# A minibinder interface on 3-oxoacyl-[acyl-carrier-protein] reductase

The surface covered by the binder comprises an exposed strand, a neighbouring helix and nearby loops of a Terrabacteria-group 3-oxoacyl-[acyl-carrier-protein] reductase, possibly one domain of the full protein. The 69-residue binder pairs its first strand with the target's and lays a helix alongside. All structures and outcomes here are computed predictions, and none comes from an assay.

Target sequence: MRKQEYGKIVNISSTSSWGNMGQANYSAAKTGVIGLTRTLAKENGAKNITVNAIAPGQIDTDMTRNIPENIKMMGIMLTPAGRMGNPSEVASVVSFLASDDSSFVNGECISVSGGFLMP

Starting binder: QSSVIVLQFPPFPSAEDVKGAEEIFEEAERALQRRAEENGLKIVSVEIIVERDGDDVRVRIRFHFEPAQ

Predicted structure:
């Protein structure tokens, strides 16, 4: 940290929205992580550090597997892809943003959501 | 060289929030390990730091890489 740092920072937004249909909570968490990400990207741009974010939609985790089926179906209905995402689908984007393959991507937020809540 | 994954939690995160994040993080860690190996690198240390910014909780996981040889 005291020496010039090289690297990749990947912010992942709130986990409370990962299996829940909290539209306001999802939007607020996404907006917050975008603001933080852009600020950090500007502060670190000259240091060969990229800062990006991921906003996951409804992801099939142990938490969401325990949610009542009617609530899960409502989230799926709000998702144009017509399904929940897999954790591996989020992880692949994290790996891309954490690699040199994304070296000119900076200050961006990628929704990994199957189109969930695209207004 | 390092890569940092930051998990952003809402105020007062539940055990369920943490568990959901852990599952996604475990997949991301595996993907990072595979990519490191493909590039002739190995993970030599992992640091976990919990930060509070007002009511917000962030978990920073820093991965350090070195050549595999």

Each variant is built on, and compared with, the best design so far, called the working design. Replacements are always in the binder.

## The paired strands and adjoining helix

In S2N+A21H+E27D, the original S2 makes backbone hydrogen bonds with target Y6 and K8, helix residue A21 touches target T15, and E27 lies against target P87 and S88. Provided these replacements are present, the binder's hold is predicted to loosen. No reliable pose emerges, so contacts cannot explain the loss.

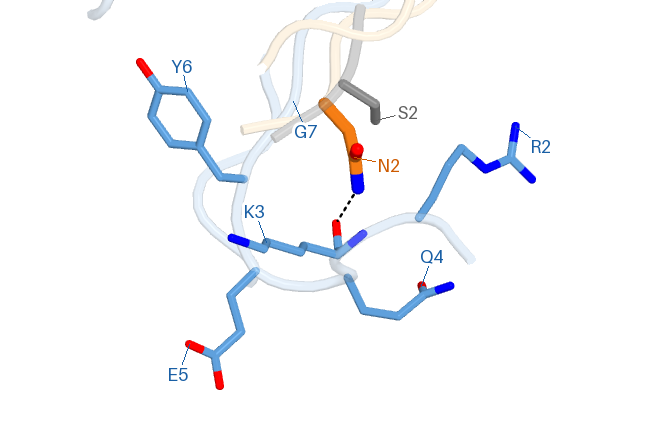
S2N near target E5, Y6 and G7, with the old side chain gray, the new one orange and target residues blue. Throughout, dashed lines are the polar contacts of just the one model drawn; the text goes by what most predictions agree on, which may be fewer bonds.

I5F+V6I+E27D combines the same helix replacement at 27 with changes to I5, which contacts target I12 and V94, and V6, which pairs with target V10 and I12 and touches N11. Carrying these, the design is probably a weaker binder. Its placement is uncertain. Both variants so far share E27D, so aspartate may be too short for this site, although it is never tested alone.

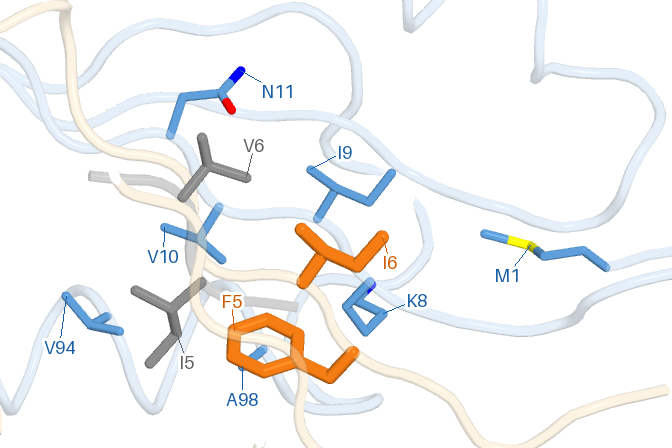
V6I and I5F, laid onto the earlier pose, near target K8, V10, V94 and A98.

V4T+D17A+K19R alters V4, paired with target K8 and V10 and touching I9; D17, which contacts target T15 and S16; and K19, which rests on target D62. Predicted binding stays about the same. The pose shifts: T4 pairs with target Y6 and K8, A17 grazes target W18 and M63, and R19 finds no lasting partner. The strand apparently can slide into another register at little net cost. The starting binder remains the working design.

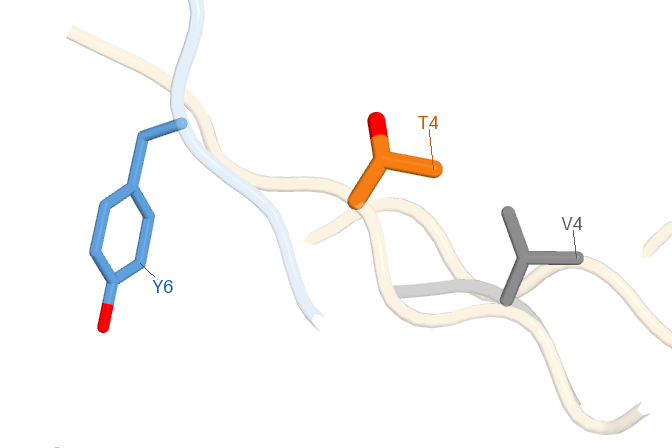
V4T near target Y6, with the old binder laid onto the new pose.

I5F+Q8N+A21H replaces I5 (on target I12 and V94), Q8 (backbone-paired with target I12 and S14) and A21 (on target T15). Against the target, this variant is predicted to perform far better, and it becomes the working design. The strand slips along its partner, placing F5 among target K8, V10, V94 and A98. N8 pairs with target V10 and I12 and hydrogen-bonds to N11, while H21 hydrogen-bonds to target T15 and touches M63. The phenyl ring plausibly fills a nonpolar hollow between strand and helix. However, I5F and A21H each appeared in a poorer variant, so the gain can be assigned only to the combination.

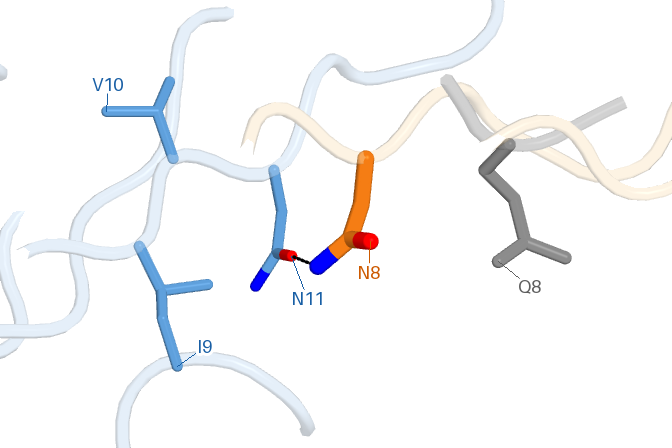
Q8N beside target I9, V10 and N11, with the old binder laid onto the new pose.

## Side chains facing the target's strand and helix

F5K+L7Q+R35V replaces F5 in that hollow, L7 on target V10, I12 and V94, and R35, which hydrogen-bonds to target S95 and S99 and forms a salt bridge with D101. Under these replacements, predicted affinity moves sharply downward. No dependable pose remains. Polar groups probably suit the nonpolar patch poorly, and valine cannot supply arginine's polar bonds.

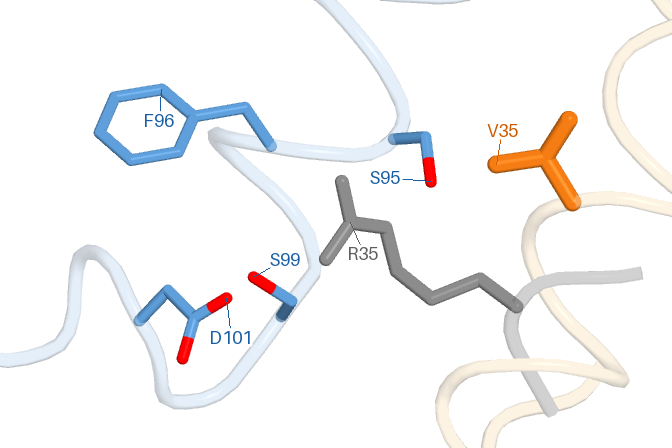
R35V near target S95, F96, S99 and D101.

F5Y+H21D+E23L changes the same ring, H21 on target T15 and M63, and E23, which contacts target T61, D62 and P87 and forms a salt bridge with R65. Provided all three are present, the modelled hold loosens greatly. The binder has no clear placement. Burying a tyrosine hydroxyl, putting a charge beside methionine or losing the salt bridge could each contribute.

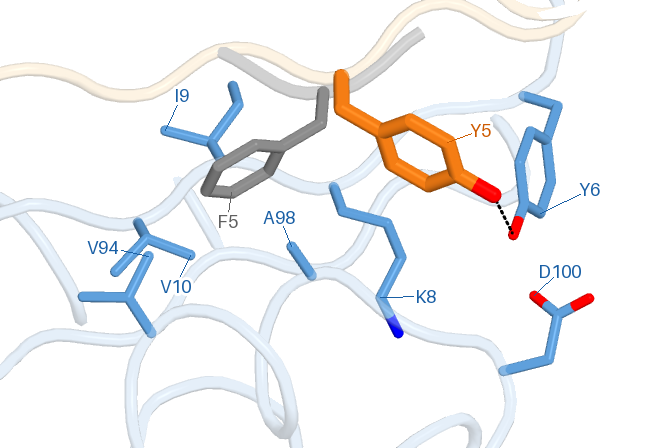
F5Y near target K8, V10, V94 and A98.

In I24S+R35H+R62K, the outgoing I24 sits on target T61, P87 and V90, R35 reaches target S95, S99 and D101, and R62 has no persistent contact. Carrying this set, the design is probably a much weaker binder. The model offers no trustworthy pose. Serine likely leaves nonpolar surface uncovered, and histidine is shorter than arginine and usually uncharged.

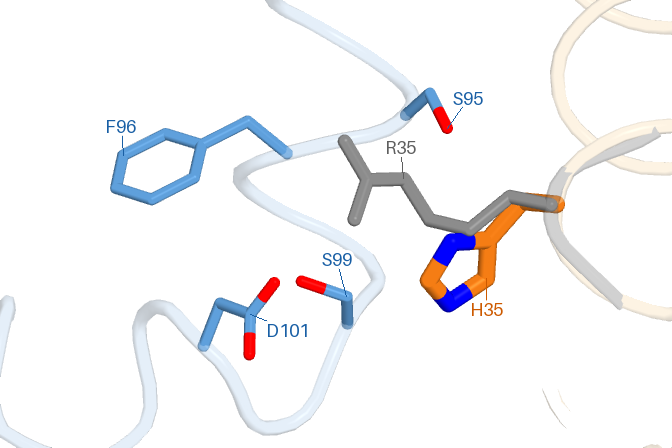
R35H near target S95, F96, S99 and D101.

L7F+R62H+H64E replaces L7, on target V10, I12 and V94, and two residues of the binder's third strand without stable target contacts. Predicted binding goes down steeply, and the pose is unresolved. A rigid ring may crowd the space leucine occupies, though the other replacements could affect the binder's own fold.

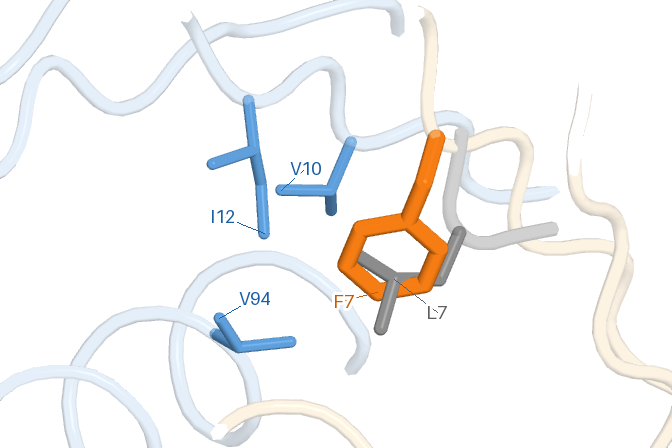
L7F beside target V10, I12 and V94.

N8H+I24M+A31G involves N8, paired with the target strand and bonded to its N11; I24, on target T61, P87 and V90; and A31, on target A91. This variant is predicted to perform far worse than the working design. With no reliable pose, the cause is open: histidine may not reproduce asparagine's bond, while glycine removes a methyl contact and tends to destabilize helices.

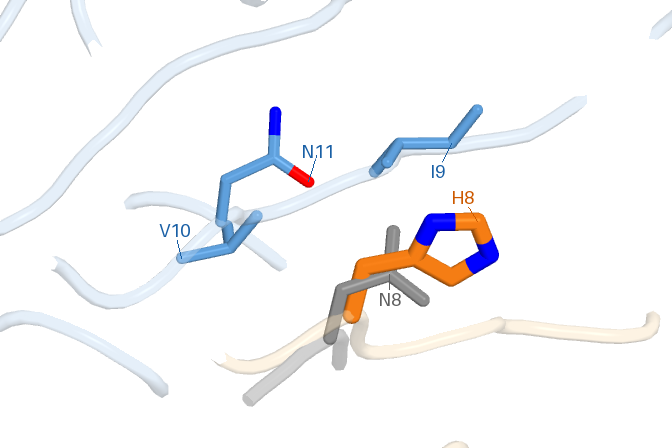
N8H, laid onto the earlier pose, beside target I9, V10 and N11.

## Around target I12

L7I+F9Y+I24V changes L7 and F9, both touching target I12, along with I24 on target T61, P87 and V90. Under these replacements, computed affinity moves far downward. No convincing complex forms. Although the changes are chemically modest, altered branching, an added hydroxyl and a shorter side chain may together spoil a close fit.

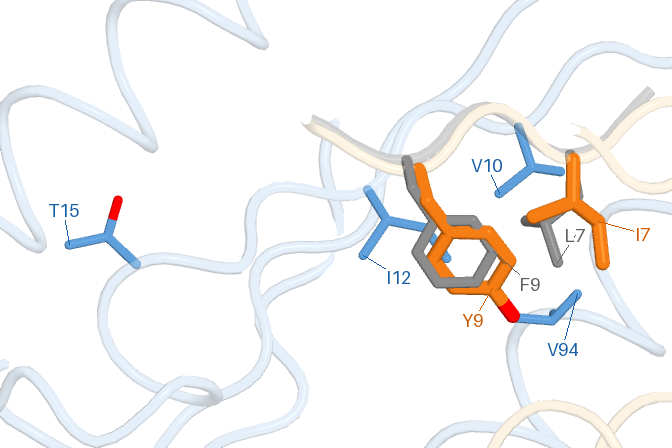
L7I and F9Y near target V10, I12, T15 and V94.

In L7P+F12Y+G20A, L7 covers target V10, I12 and V94, loop residue F12 has no regular partner, and G20 brushes target T61 and M63. With these replacements present, the hold is expected to loosen greatly. The pose is indeterminate. Proline is a natural suspect because it lacks an amide hydrogen and distorts strands, and alanine may crowd the target loop.

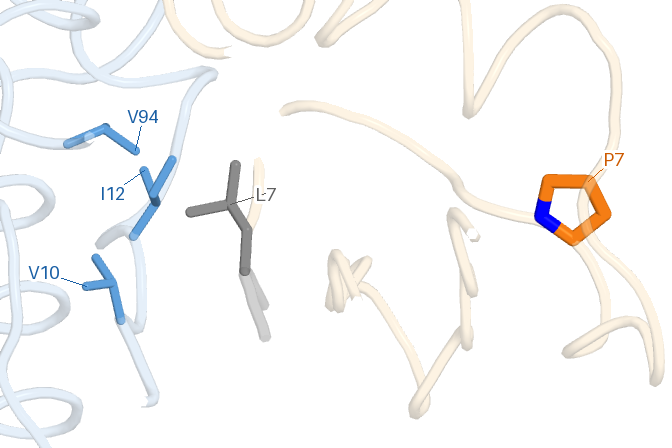
L7P, laid onto the earlier pose, near target V10, I12 and V94.

S3T+F9K replaces S3, in glancing contact with target Y6, and F9, on target I12. Carrying this pair, the design is probably a far weaker binder. It has no settled placement. Exchanging a ring for a charged chain beside isoleucine seems the likelier cause, though neither replacement is isolated.

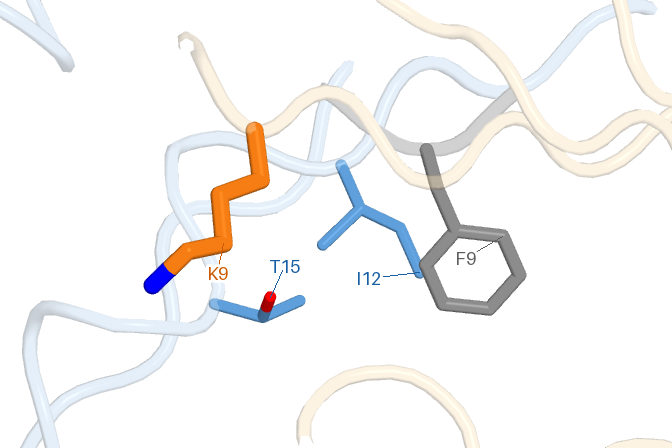
F9K, laid onto the earlier pose, near target I12 and T15.

## The helix face and neighbouring positions

V6L+I24V alters V6, whose backbone pairs with target K8 and V10, and I24, on target T61, P87 and V90. Predicted binding goes down markedly, without a dependable pose. Leucine favors strands less than valine does, and valine at 24 may fall short of the target, consistent with the earlier I24V variant.

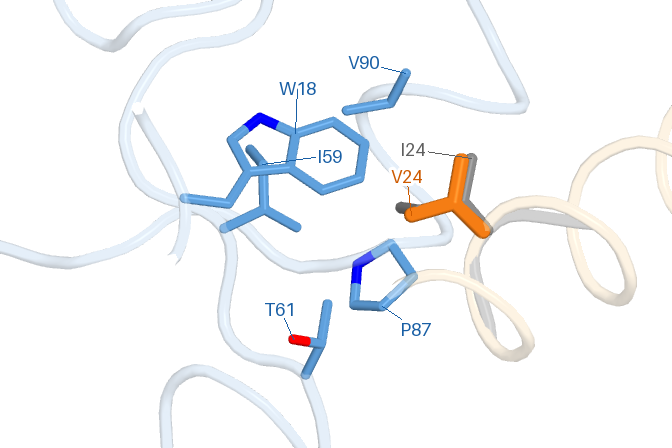
I24V near target W18, I59, T61, P87 and V90.

V6I+A15M+I24L revisits those two positions and adds A15, which makes no sustained target contact. Against the target, this variant is predicted to perform better, and it becomes the working design. I6 keeps the pairing and touches target M1, L24 meets target W18, P87 and V90, and M15 stays clear. Binder G20 gains a backbone hydrogen bond with target M63, while binder E23 leaves target T61. Leucine may seat the helix better while isoleucine preserves a strand-favoring shape, but V6I also occurred in a poorer variant and the contributions cannot be separated.

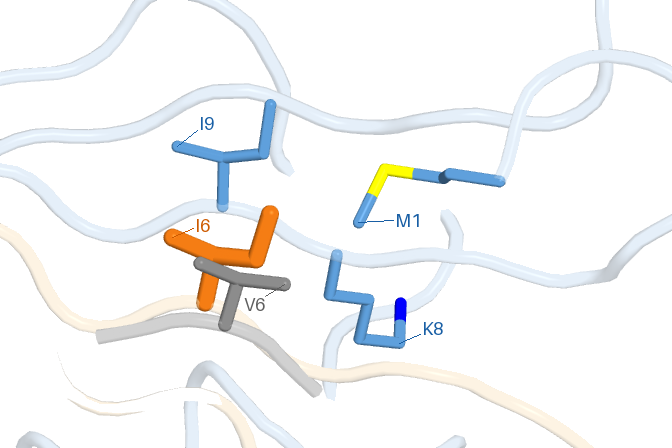
V6I beside target M1, K8 and I9.

F12Y+L32V replaces F12, which now touches target W18, and L32, on target S95. Under this pair, predicted affinity moves upward, and both replacements are carried forward. Y12 has no lasting contact, V32 reaches target S95 and A98, and binder R35 loses its bond to the backbone of target S95. Valine may fit more closely against the target helix, but the contacts explain little of the gain. F12Y was evidently not prohibitive in itself when combined earlier with L7P and G20A.

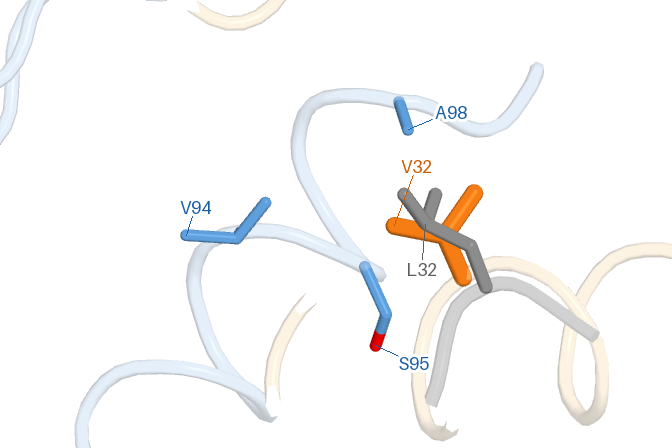
L32V beside target V94, S95 and A98.

F9L+H21S+L24K replaces F9 on target I12, H21 on target M63, and L24 on target P87 and V90. Provided these are present, the predicted hold loosens greatly, and the working design stands. No reliable pose is found. Smaller side chains at 9 and 21 probably reduce packing, while lysine brings charge to a nonpolar patch.

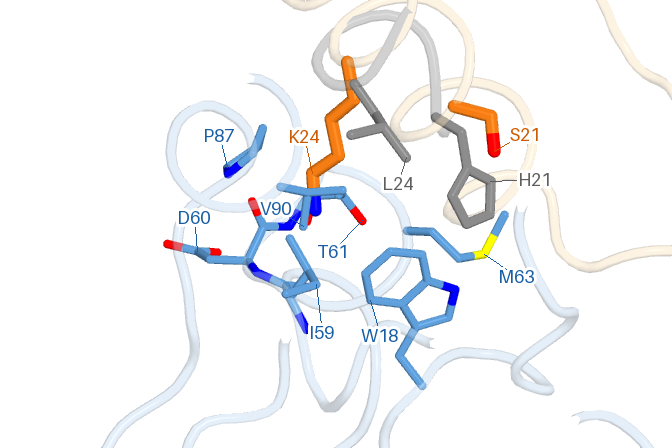
L24K and H21S, laid onto the earlier pose, near target W18, M63, P87 and V90.

## What the target wants from a binder

The best design carries I5F+V6I+Q8N+F12Y+A15M+A21H+I24L+L32V and is predicted to bind far better than the starting binder, with a confidently modelled interface.

Final binder: QSSVFILNFPPYPSMEDVKGHEELFEEAERAVQRRAEENGLKIVSVEIIVERDGDDVRVRIRFHFEPAQ

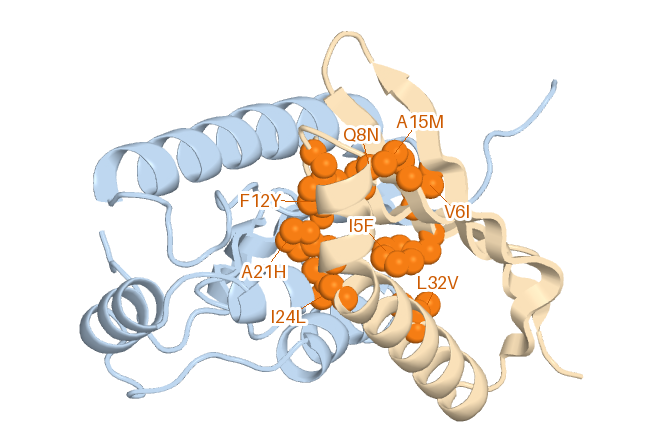
The final complex, with the target pale blue, the binder pale orange and side chains that differ from the start as orange spheres.

The predictions favor a strand whose V4, I6 and N8 pair with the target backbone from Y6 to I12, with asparagine also bonding to target N11. Between these positions, binder F5, L7 and F9 supply nonpolar cover for target V10, I12, V94 and A98.

On the binder helix, they favor glycine at 20 and histidine at 21 beside target M63, leucine at 24 and glutamate at 27 against target P87, and small nonpolar residues at 31 and 32 along target A91, S95 and A98. Long charged side chains flank this face, with binder E23 reaching target R65 and binder R35 reaching target D101.

The predictions disfavor variants with polar or charged replacements at 5, 7, 9 or 24, proline in the paired strand, or shorter residues at 24, 27 or 35. Even leucine at 6 and isoleucine at 7 occur only in poorer variants, suggesting that shape matters alongside hydrophobicity. Because every variant combines replacements, each preference remains an inference.